Side-chain changes in an antibody Fv against a BFN domain-containing protein

The starting design was an antibody Fv modelled against a BFN domain-containing protein. All structures and effects described here are computed predictions, and none was tested experimentally.

Target sequence: MAVRVKARVRSGGNEIIGYALVNSGYETDSPELLVPSEMAEALGVYPNVKEAVVERYRAVGGSEVRMLRLREAGEVEVLAEGRSSQPVRCDLVVSEGEDELIISDKLASKLGIVIIDPGEGVWCFRDELGKRERR

Starting VH and VL sequences: VH: QVQLVQSGAEVKKPGASVKVSCKASGYTFKYGYMHWVRQAPGQRPEWMGWIIPIDGETKYSQKFQDRVNLTRDTSASTVFMELINLRFEDTAIYYCIRPGYAGPWGQGTLVTVSS VL: EIVLTQSPLSLPVTLGQPASISCRSSQDLNKDLVDNSLNWFQQRPGQSPRRLIYKVSERDSGVPDRFSGSGSGTDFTLRISRVEAEDIGVYYCMQNPGTPPTFGQGTRLEIK

Predicted starting complex, target first:
Amino acid sequence: MAVRVKARVRSGGNEIIGYALVNSGYETDSPELLVPSEMAEALGVYPNVKEAVVERYRAVGGSEVRMLRLREAGEVEVLAEGRSSQPVRCDLVVSEGEDELIISDKLASKLGIVIIDPGEGVWCFRDELGKRERR
Amino acid sequence: QVQLVQSGAEVKKPGASVKVSCKASGYTFKYGYMHWVRQAPGQRPEWMGWIIPIDGETKYSQKFQDRVNLTRDTSASTVFMELINLRFEDTAIYYCIRPGYAGPWGQGTLVTVSS
Amino acid sequence: EIVLTQSPLSLPVTLGQPASISCRSSQDLNKDLVDNSLNWFQQRPGQSPRRLIYKVSERDSGVPDRFSGSGSGTDFTLRISRVEAEDIGVYYCMQNPGTPPTFGQGTRLEIK
């Protein structure tokens, strides 16, 4: 299984907590967080979106998926036993049908996440490399 | 639109327990800390603990950890605060509060402890 | 535990005049993104607290622009540019997400 972390997401004075998949290969130009529509509703940024950019994607198998990009709308913090990451500002990309947050590579880098063993879900913060491992 | 509706006021004797419910509507309940805070008459609000409904994780104030228990029923979008071994000093309004302390708070549940 | 100390504890004000409430933290709240953690609440008589300000200076939805927050580090201020009769109540600063979350003692705003 892949690395998953507990994340706090804040936007506009609201917040949620959820588990986020750290997906190596989710490459972006800027830090972004893929947010399930149900979580985006809890965060207060969906469905009444303003200044969102509608993006269309093709899933494997040819079906079309629409996503809403909210630029610089979120702040993300990794919550771990005994500490948290620095909060990182990012785009929120709202996706219907997903049930977990997905952290882009650029966002993971800024959060200081280092994947140690993706098959066992083992990771650490960059400043803990060689000293501590987390699951 | 967002609403936290708490169970009604309670009168209890010292040594009894109370369980206050808080039903959420108007947002997806399970994501984030649900806080419990009490306010004794004329006093500042005092944090008691939080629960994360998605996994049931709790954190309690050191003052209350031996006497408070937070639980949830995700299918009913409801959290519960139980306080045992009530004392006169537990007379207060008890509030549930959504993540981030964004409004509105629950309407409050007055718990009166008297003999 | 982070202790928040408010001053004054009682603030009589003439209608239309400005008011200023100070909150001092026992710990530096502005170290990283600590300005995200200082909030101000208004509690009108007989009501539950209402958040006015989050992240030190951001007004919550529906809060009049006569309310403003400022500060950093250990010193924070809530300002009301012109006090109105509806502003009567107790004002609390609160820090979150420090563990535990804590409130200041409150400042009772009264009209002279």

Numbering runs sequentially along each chain. Binder residues carry a VH or VL label, and unlabelled residues belong to the target.

VH T28 and VH Y31 rested on the helix bearing E38. VH Y33 and VH I52 covered I17 on a strand, with VH Y33 also hydrogen-bonding to R8, while VH D55 and VH E57 formed salt bridges with K6. Framework residues VL R51 and VL Y54 held the G12–G13 loop, and VL K55 paired with E75. Each mutant was made from, and compared with, the best design so far, called the reference.

1. Applied together, VH D55F, VH R98N, VH P99H and VL L33Q were predicted to be detrimental to binding. The mutant had no reliable pose. VH D55 had bonded to K6 and Y19, VH R98 to the A42 backbone, and VH P99 had lain against E15. Phenylalanine cannot make a salt bridge, one plausible cost among four changes.

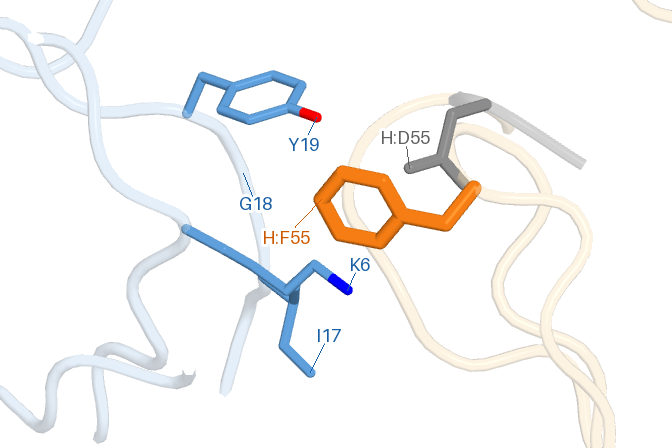
VH D55F beside target K6, I17, G18 and Y19, with the old side chain gray, the new one orange and target residues blue. Here and below, any dashes link polar atoms that lie close in one sampled model; the discussion ignores those that don't recur across predictions.

2. VL L33G was likely a wash. This CDR-L1 leucine had no lasting contact, and glycine only grazed Q86 and P87, so there was apparently little to lose. The reference stayed.

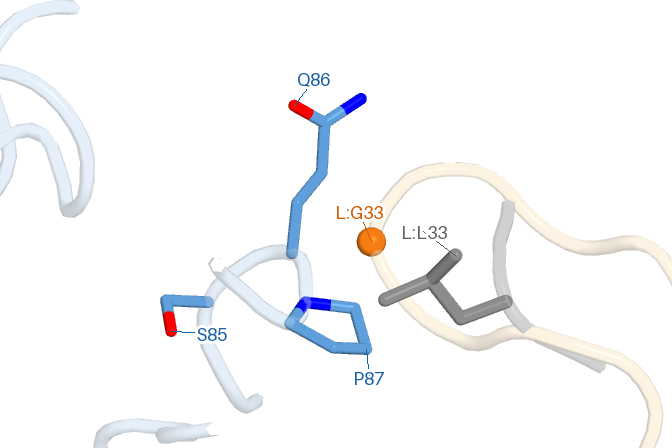
VL L33G near target S85, Q86 and P87, with the old binder overlaid on the new pose.

3. With VH I52E, predicted binding was greatly enhanced. In CDR-H2, packing on I17 gave way to a salt bridge with K6. The hydrogen bonds from VH Y33 to R8 and VH D55 to Y19 disappeared, suggesting that a well-placed carboxylate by this lysine outweighed them. This mutant became the reference.

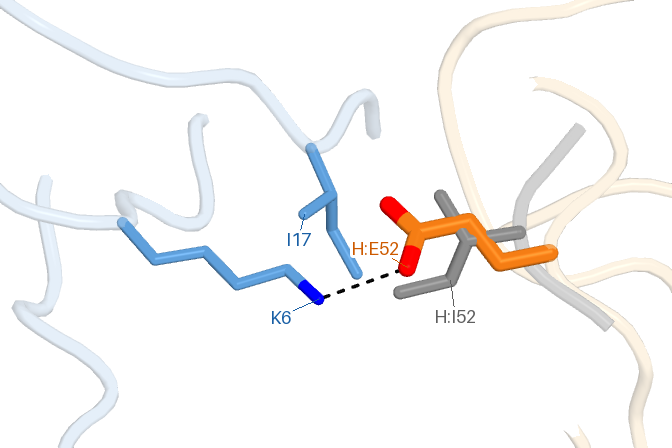
VH I52E beside target K6 and I17.

4. The combination of VH E57D, VL D32G and VL S37E was predicted to be beneficial. VL S37 had only brushed R10, whereas the longer, acidic glutamate formed a salt bridge with it despite lying near E75. VH E57 had by now lost steady contact, and aspartate just reached K6; VL position 32 made no steady contact either way. VL L33 also settled against R83 and the S84 backbone. The new bridge may explain the gain, but was not tested alone. All three substitutions were carried forward.

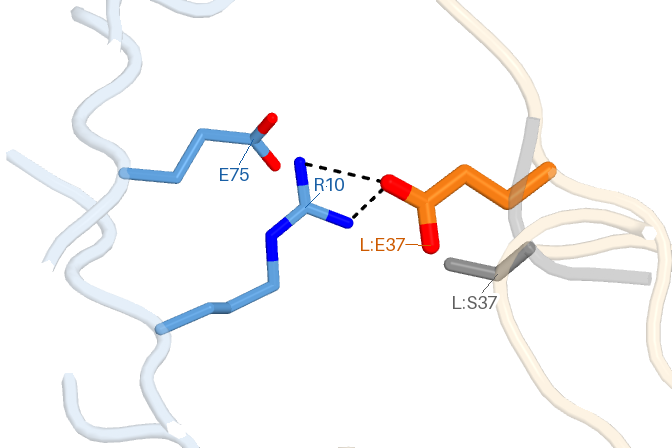
VL S37E beside target R10 and E75.

5. VH T28D with VH G32Y was likely a large setback. No dependable pose emerged. In CDR-H1, threonine had packed against E38 and A42, and glycine had skimmed I17. Aspartate could repel E38 and tyrosine could crowd the strand, but the two effects were not separated.

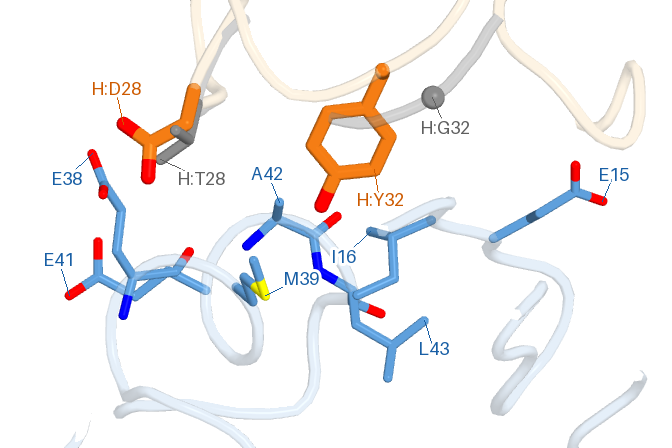
VH G32Y and VH T28D overlaid on the earlier pose, near target E15, I16, E38 and A42.

6. With VH Y33I, predicted binding was sharply diminished. The model could no longer place the Fv with confidence. Tyrosine had packed on I17, and in this reference a smaller, branched side chain apparently could not stand in for it.

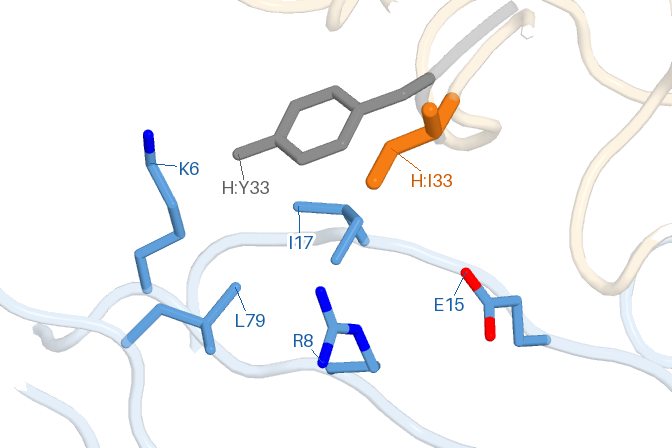
VH Y33I near target R8, E15, I17 and L79.

7. Applied together, VH G32V, VH Y33D and VH A102G were predicted to be highly detrimental. The pose was again uncertain. Aspartate put a charge where the ring had covered hydrophobic I17, a plausible mismatch. Valine also added bulk beside I17, and glycine removed a methyl group from a residue lightly touching G13 and N14.

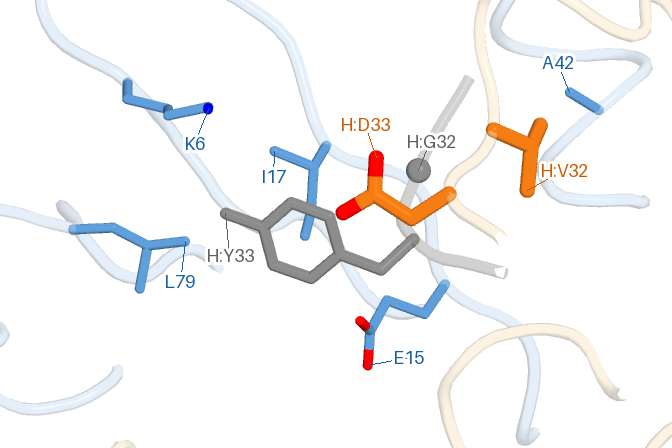
VH Y33D and VH G32V overlaid on the earlier pose, near target E15, I17, A42 and L79.

8. The set VH G32F, VH Y33F, VH R98K and VL L33D was likely a setback. The pose shifted, with VH F32 packing on E15, I16 and A42, and VH F33 on I17 and L79. VH K98 lost arginine's faint contacts, VL D33 gave up R83 and S84, and VL Y54 lost its hydrogen bond to G13. The extra aromatic packing seemingly did not repay these losses.

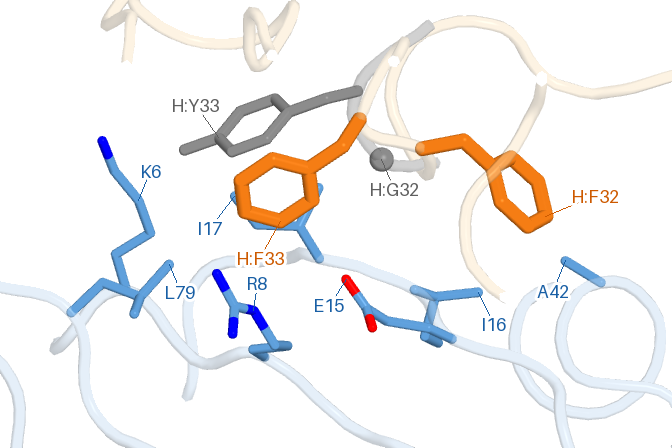
VH Y33F and VH G32F near target E15, I16, I17, A42 and L79.

9. With VH K30I, VL E37R and VL Y54I, predicted binding was greatly diminished. No convincing pose remained. VH K30 had hardly reached E38, so the VL changes were the likelier causes: arginine replaced the partner of R10 with a like charge, and isoleucine lacked the hydroxyl to bond with the G13 backbone.

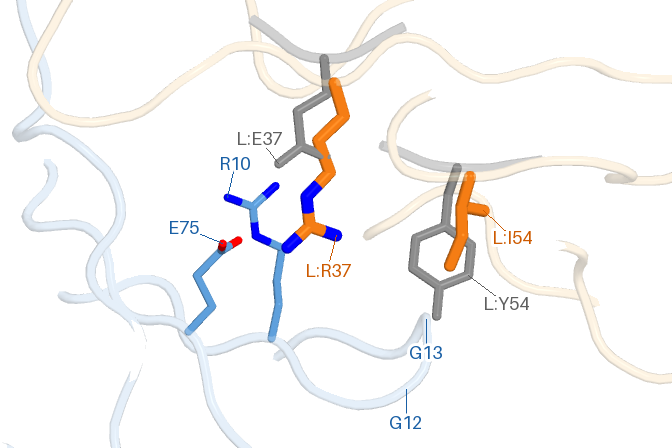
VL E37R and VL Y54I overlaid on the earlier pose, near target R10, G12, G13 and E75.

10. The combination of VH A102S, VL L33P and VL Y54Q was predicted to be strongly detrimental. Serine kept alanine's light contacts. Proline, which has no backbone NH, lost the S84 hydrogen bond and the packing on R83, while glutamine only brushed G13. VH P99 also left E15. Loosening several contacts at once probably accounted for the drop.

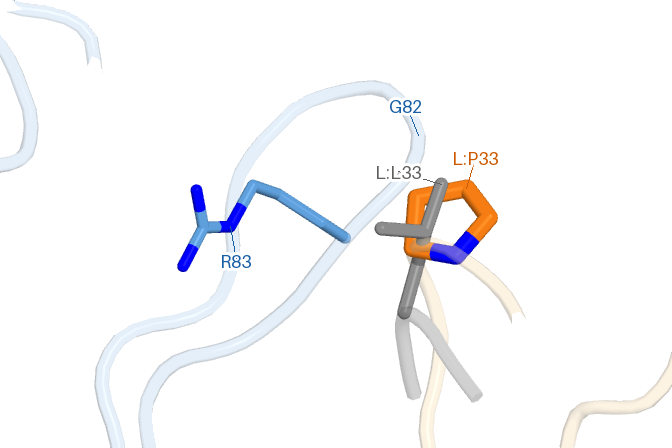
VL L33P beside target G82 and R83.

11. The set VH Y33L, VH A102V, VL D35R and VL E37T was likely a major setback. Its pose was unreliable. It removed the ring over I17, enlarged the residue by G13 and N14, and gave up the acid paired with R10. It also replaced VL D35, which had contacted S84 and P87. Arginine there might have suited nearby E77, but no benefit showed.

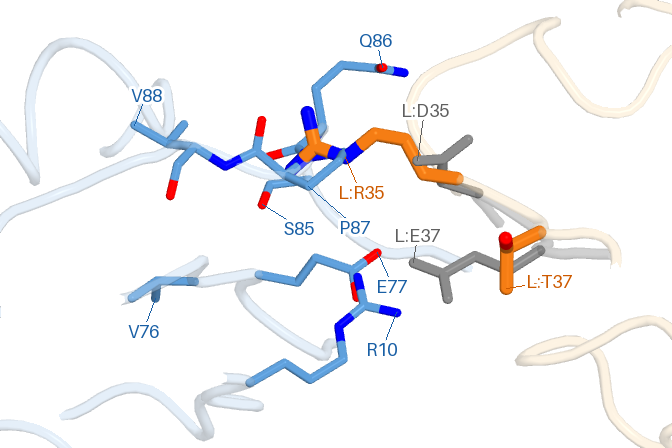
VL D35R and VL E37T overlaid on the earlier pose, near target R10, E77 and P87.

12. With VH T28R, VH E52F and VL Y54H, predicted binding was much diminished. Arginine kept the helix packing and added a salt bridge with E41. Phenylalanine lay against K6, I17 and Y19 but forfeited the K6 bridge, and histidine touched G13 without a hydrogen bond. As in mutant 3, charge seemed to serve VH position 52 better than hydrophobic packing, although the other changes confounded the comparison.

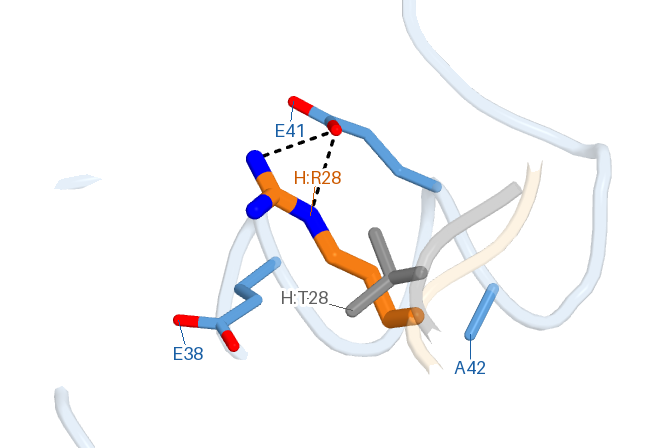
VH T28R beside target E38, E41 and A42.

13. Applied together, VH G100P and VL D35Y were predicted to be very detrimental. The Fv had no well-defined placement. Proline may have constrained CDR-H3 where glycine had skimmed E15, or tyrosine may have been too large for the place VL D35 occupied by S84 and P87.

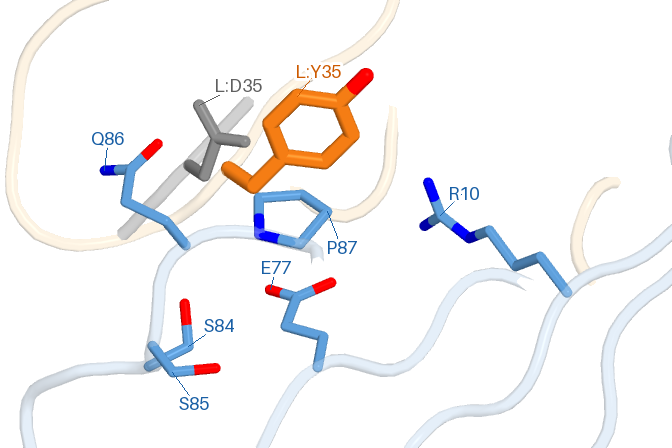
VL D35Y near target E77, S84 and P87.

14. The set VH Y33I, VH Y101N, VL L33D and VL P101Y was likely an improvement. The pose shifted and VH T28 left the helix. Two positions previously without steady contact joined in: VH N101 packed on G13 and N14 and made a backbone hydrogen bond with N14, while VL Y101 hydrogen-bonded to R8. VH I33 packed on R8 and I17, and VL D33 traded R83 and S84 for a backbone hydrogen bond with R89. VH Y33I had fared badly alone, so its value appeared to depend on its companions and the pose. This mutant became the reference.

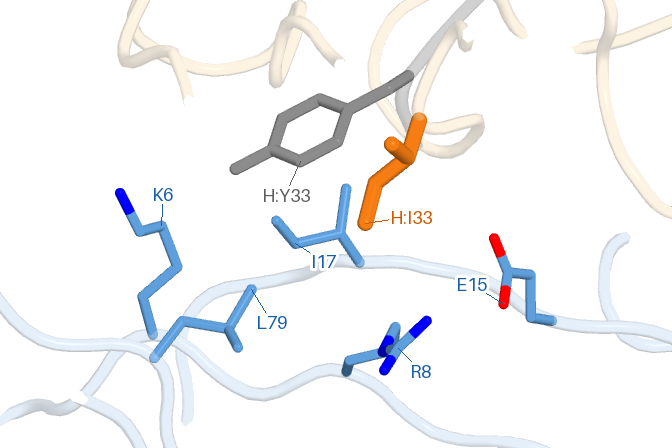
VH Y33I near target K6, R8, E15, I17 and L79.

15. With VH N101T, predicted binding was diminished. Threonine only grazed G13 and lost the packing and hydrogen bond at N14. Asparagine, compact and unbranched near its backbone, apparently fitted this edge better than either threonine or the original tyrosine.

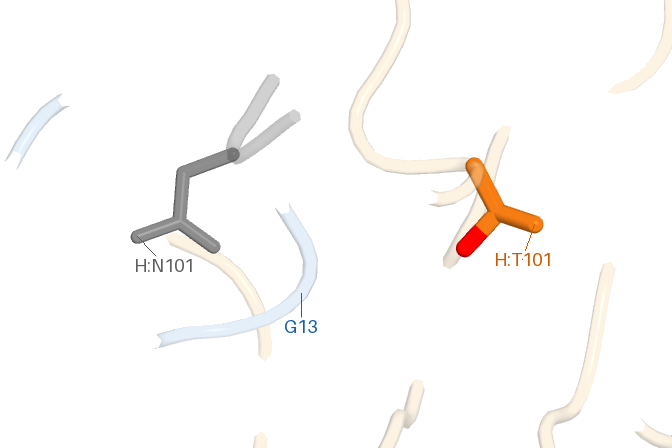
VH N101T beside target G13, with the old binder overlaid on the new pose.

16. The pair VH P99L and VL N96L was predicted to be beneficial. In CDR-L3, leucine packed on R10, whose long side chain offers a nonpolar surface, where asparagine had made no steady contact. VH L99 gave up proline's contact with E15, but VH G100 and VH N101 both gained hydrogen bonds to the E15 backbone, while VH N101 lost its bond to N14. Removing proline may have let CDR-H3 adjust, though neither substitution was isolated. Both were kept.

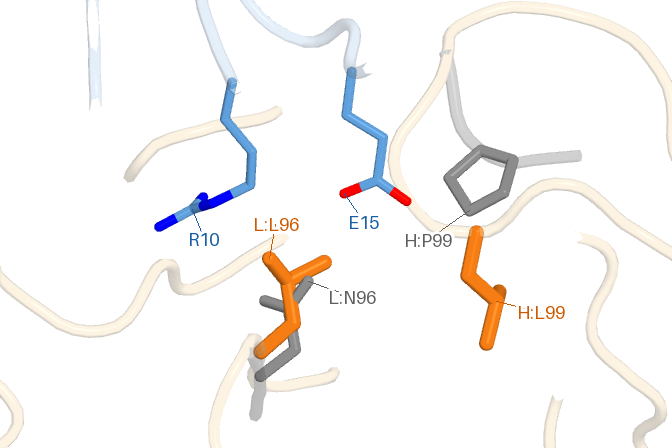
VH P99L and VL N96L near target R10 and E15.

Mutant 16 was the best design overall, predicted to bind far better than the start, with a confidently modelled interface. It combined the substitutions of mutants 3, 4, 14 and 16.

Final VH and VL sequences: VH: QVQLVQSGAEVKKPGASVKVSCKASGYTFKYGIMHWVRQAPGQRPEWMGWIEPIDGDTKYSQKFQDRVNLTRDTSASTVFMELINLRFEDTAIYYCIRLGNAGPWGQGTLVTVSS VL: EIVLTQSPLSLPVTLGQPASISCRSSQDLNKGDVDNELNWFQQRPGQSPRRLIYKVSERDSGVPDRFSGSGSGTDFTLRISRVEAEDIGVYYCMQLPGTPYTFGQGTRLEIK

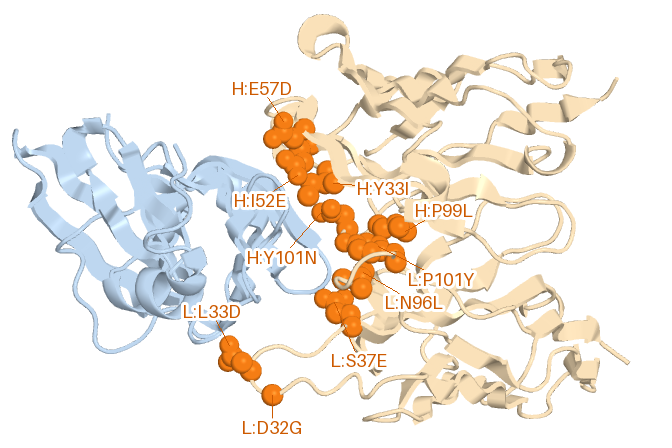
The whole final complex, with the target pale blue, the binder pale orange and side chains that differ from the start as orange spheres.

The predictions favored acidic side chains facing the target's basic strand residues: VH E52, VH D55 and VH D57 around K6, and VL E37 at R10. VH E52 had the clearest support, having been tested alone. They also favored nonpolar packing on R10 from VL L96 and VL P97, and a hydrogen bond to R8 from VL Y101. I17 took hydrophobic cover from VH position 33, where isoleucine succeeded only with accompanying changes, and VH Y31 bridged that strand and the helix.

The exposed backbone from G12 to E15 suited hydrogen-bonding partners: compact VH G100, VH N101 and VH A102, together with VL R51 and VL Y54. VL V34 and VL K55 held the E75 side through packing and a salt bridge. The predictions argued against threonine at VH position 101 and, less firmly because these came in combinations, against bulk at VH position 32, proline at VH position 100, replacing VL D35 or VL Y54, and removing the acids facing K6 and R10.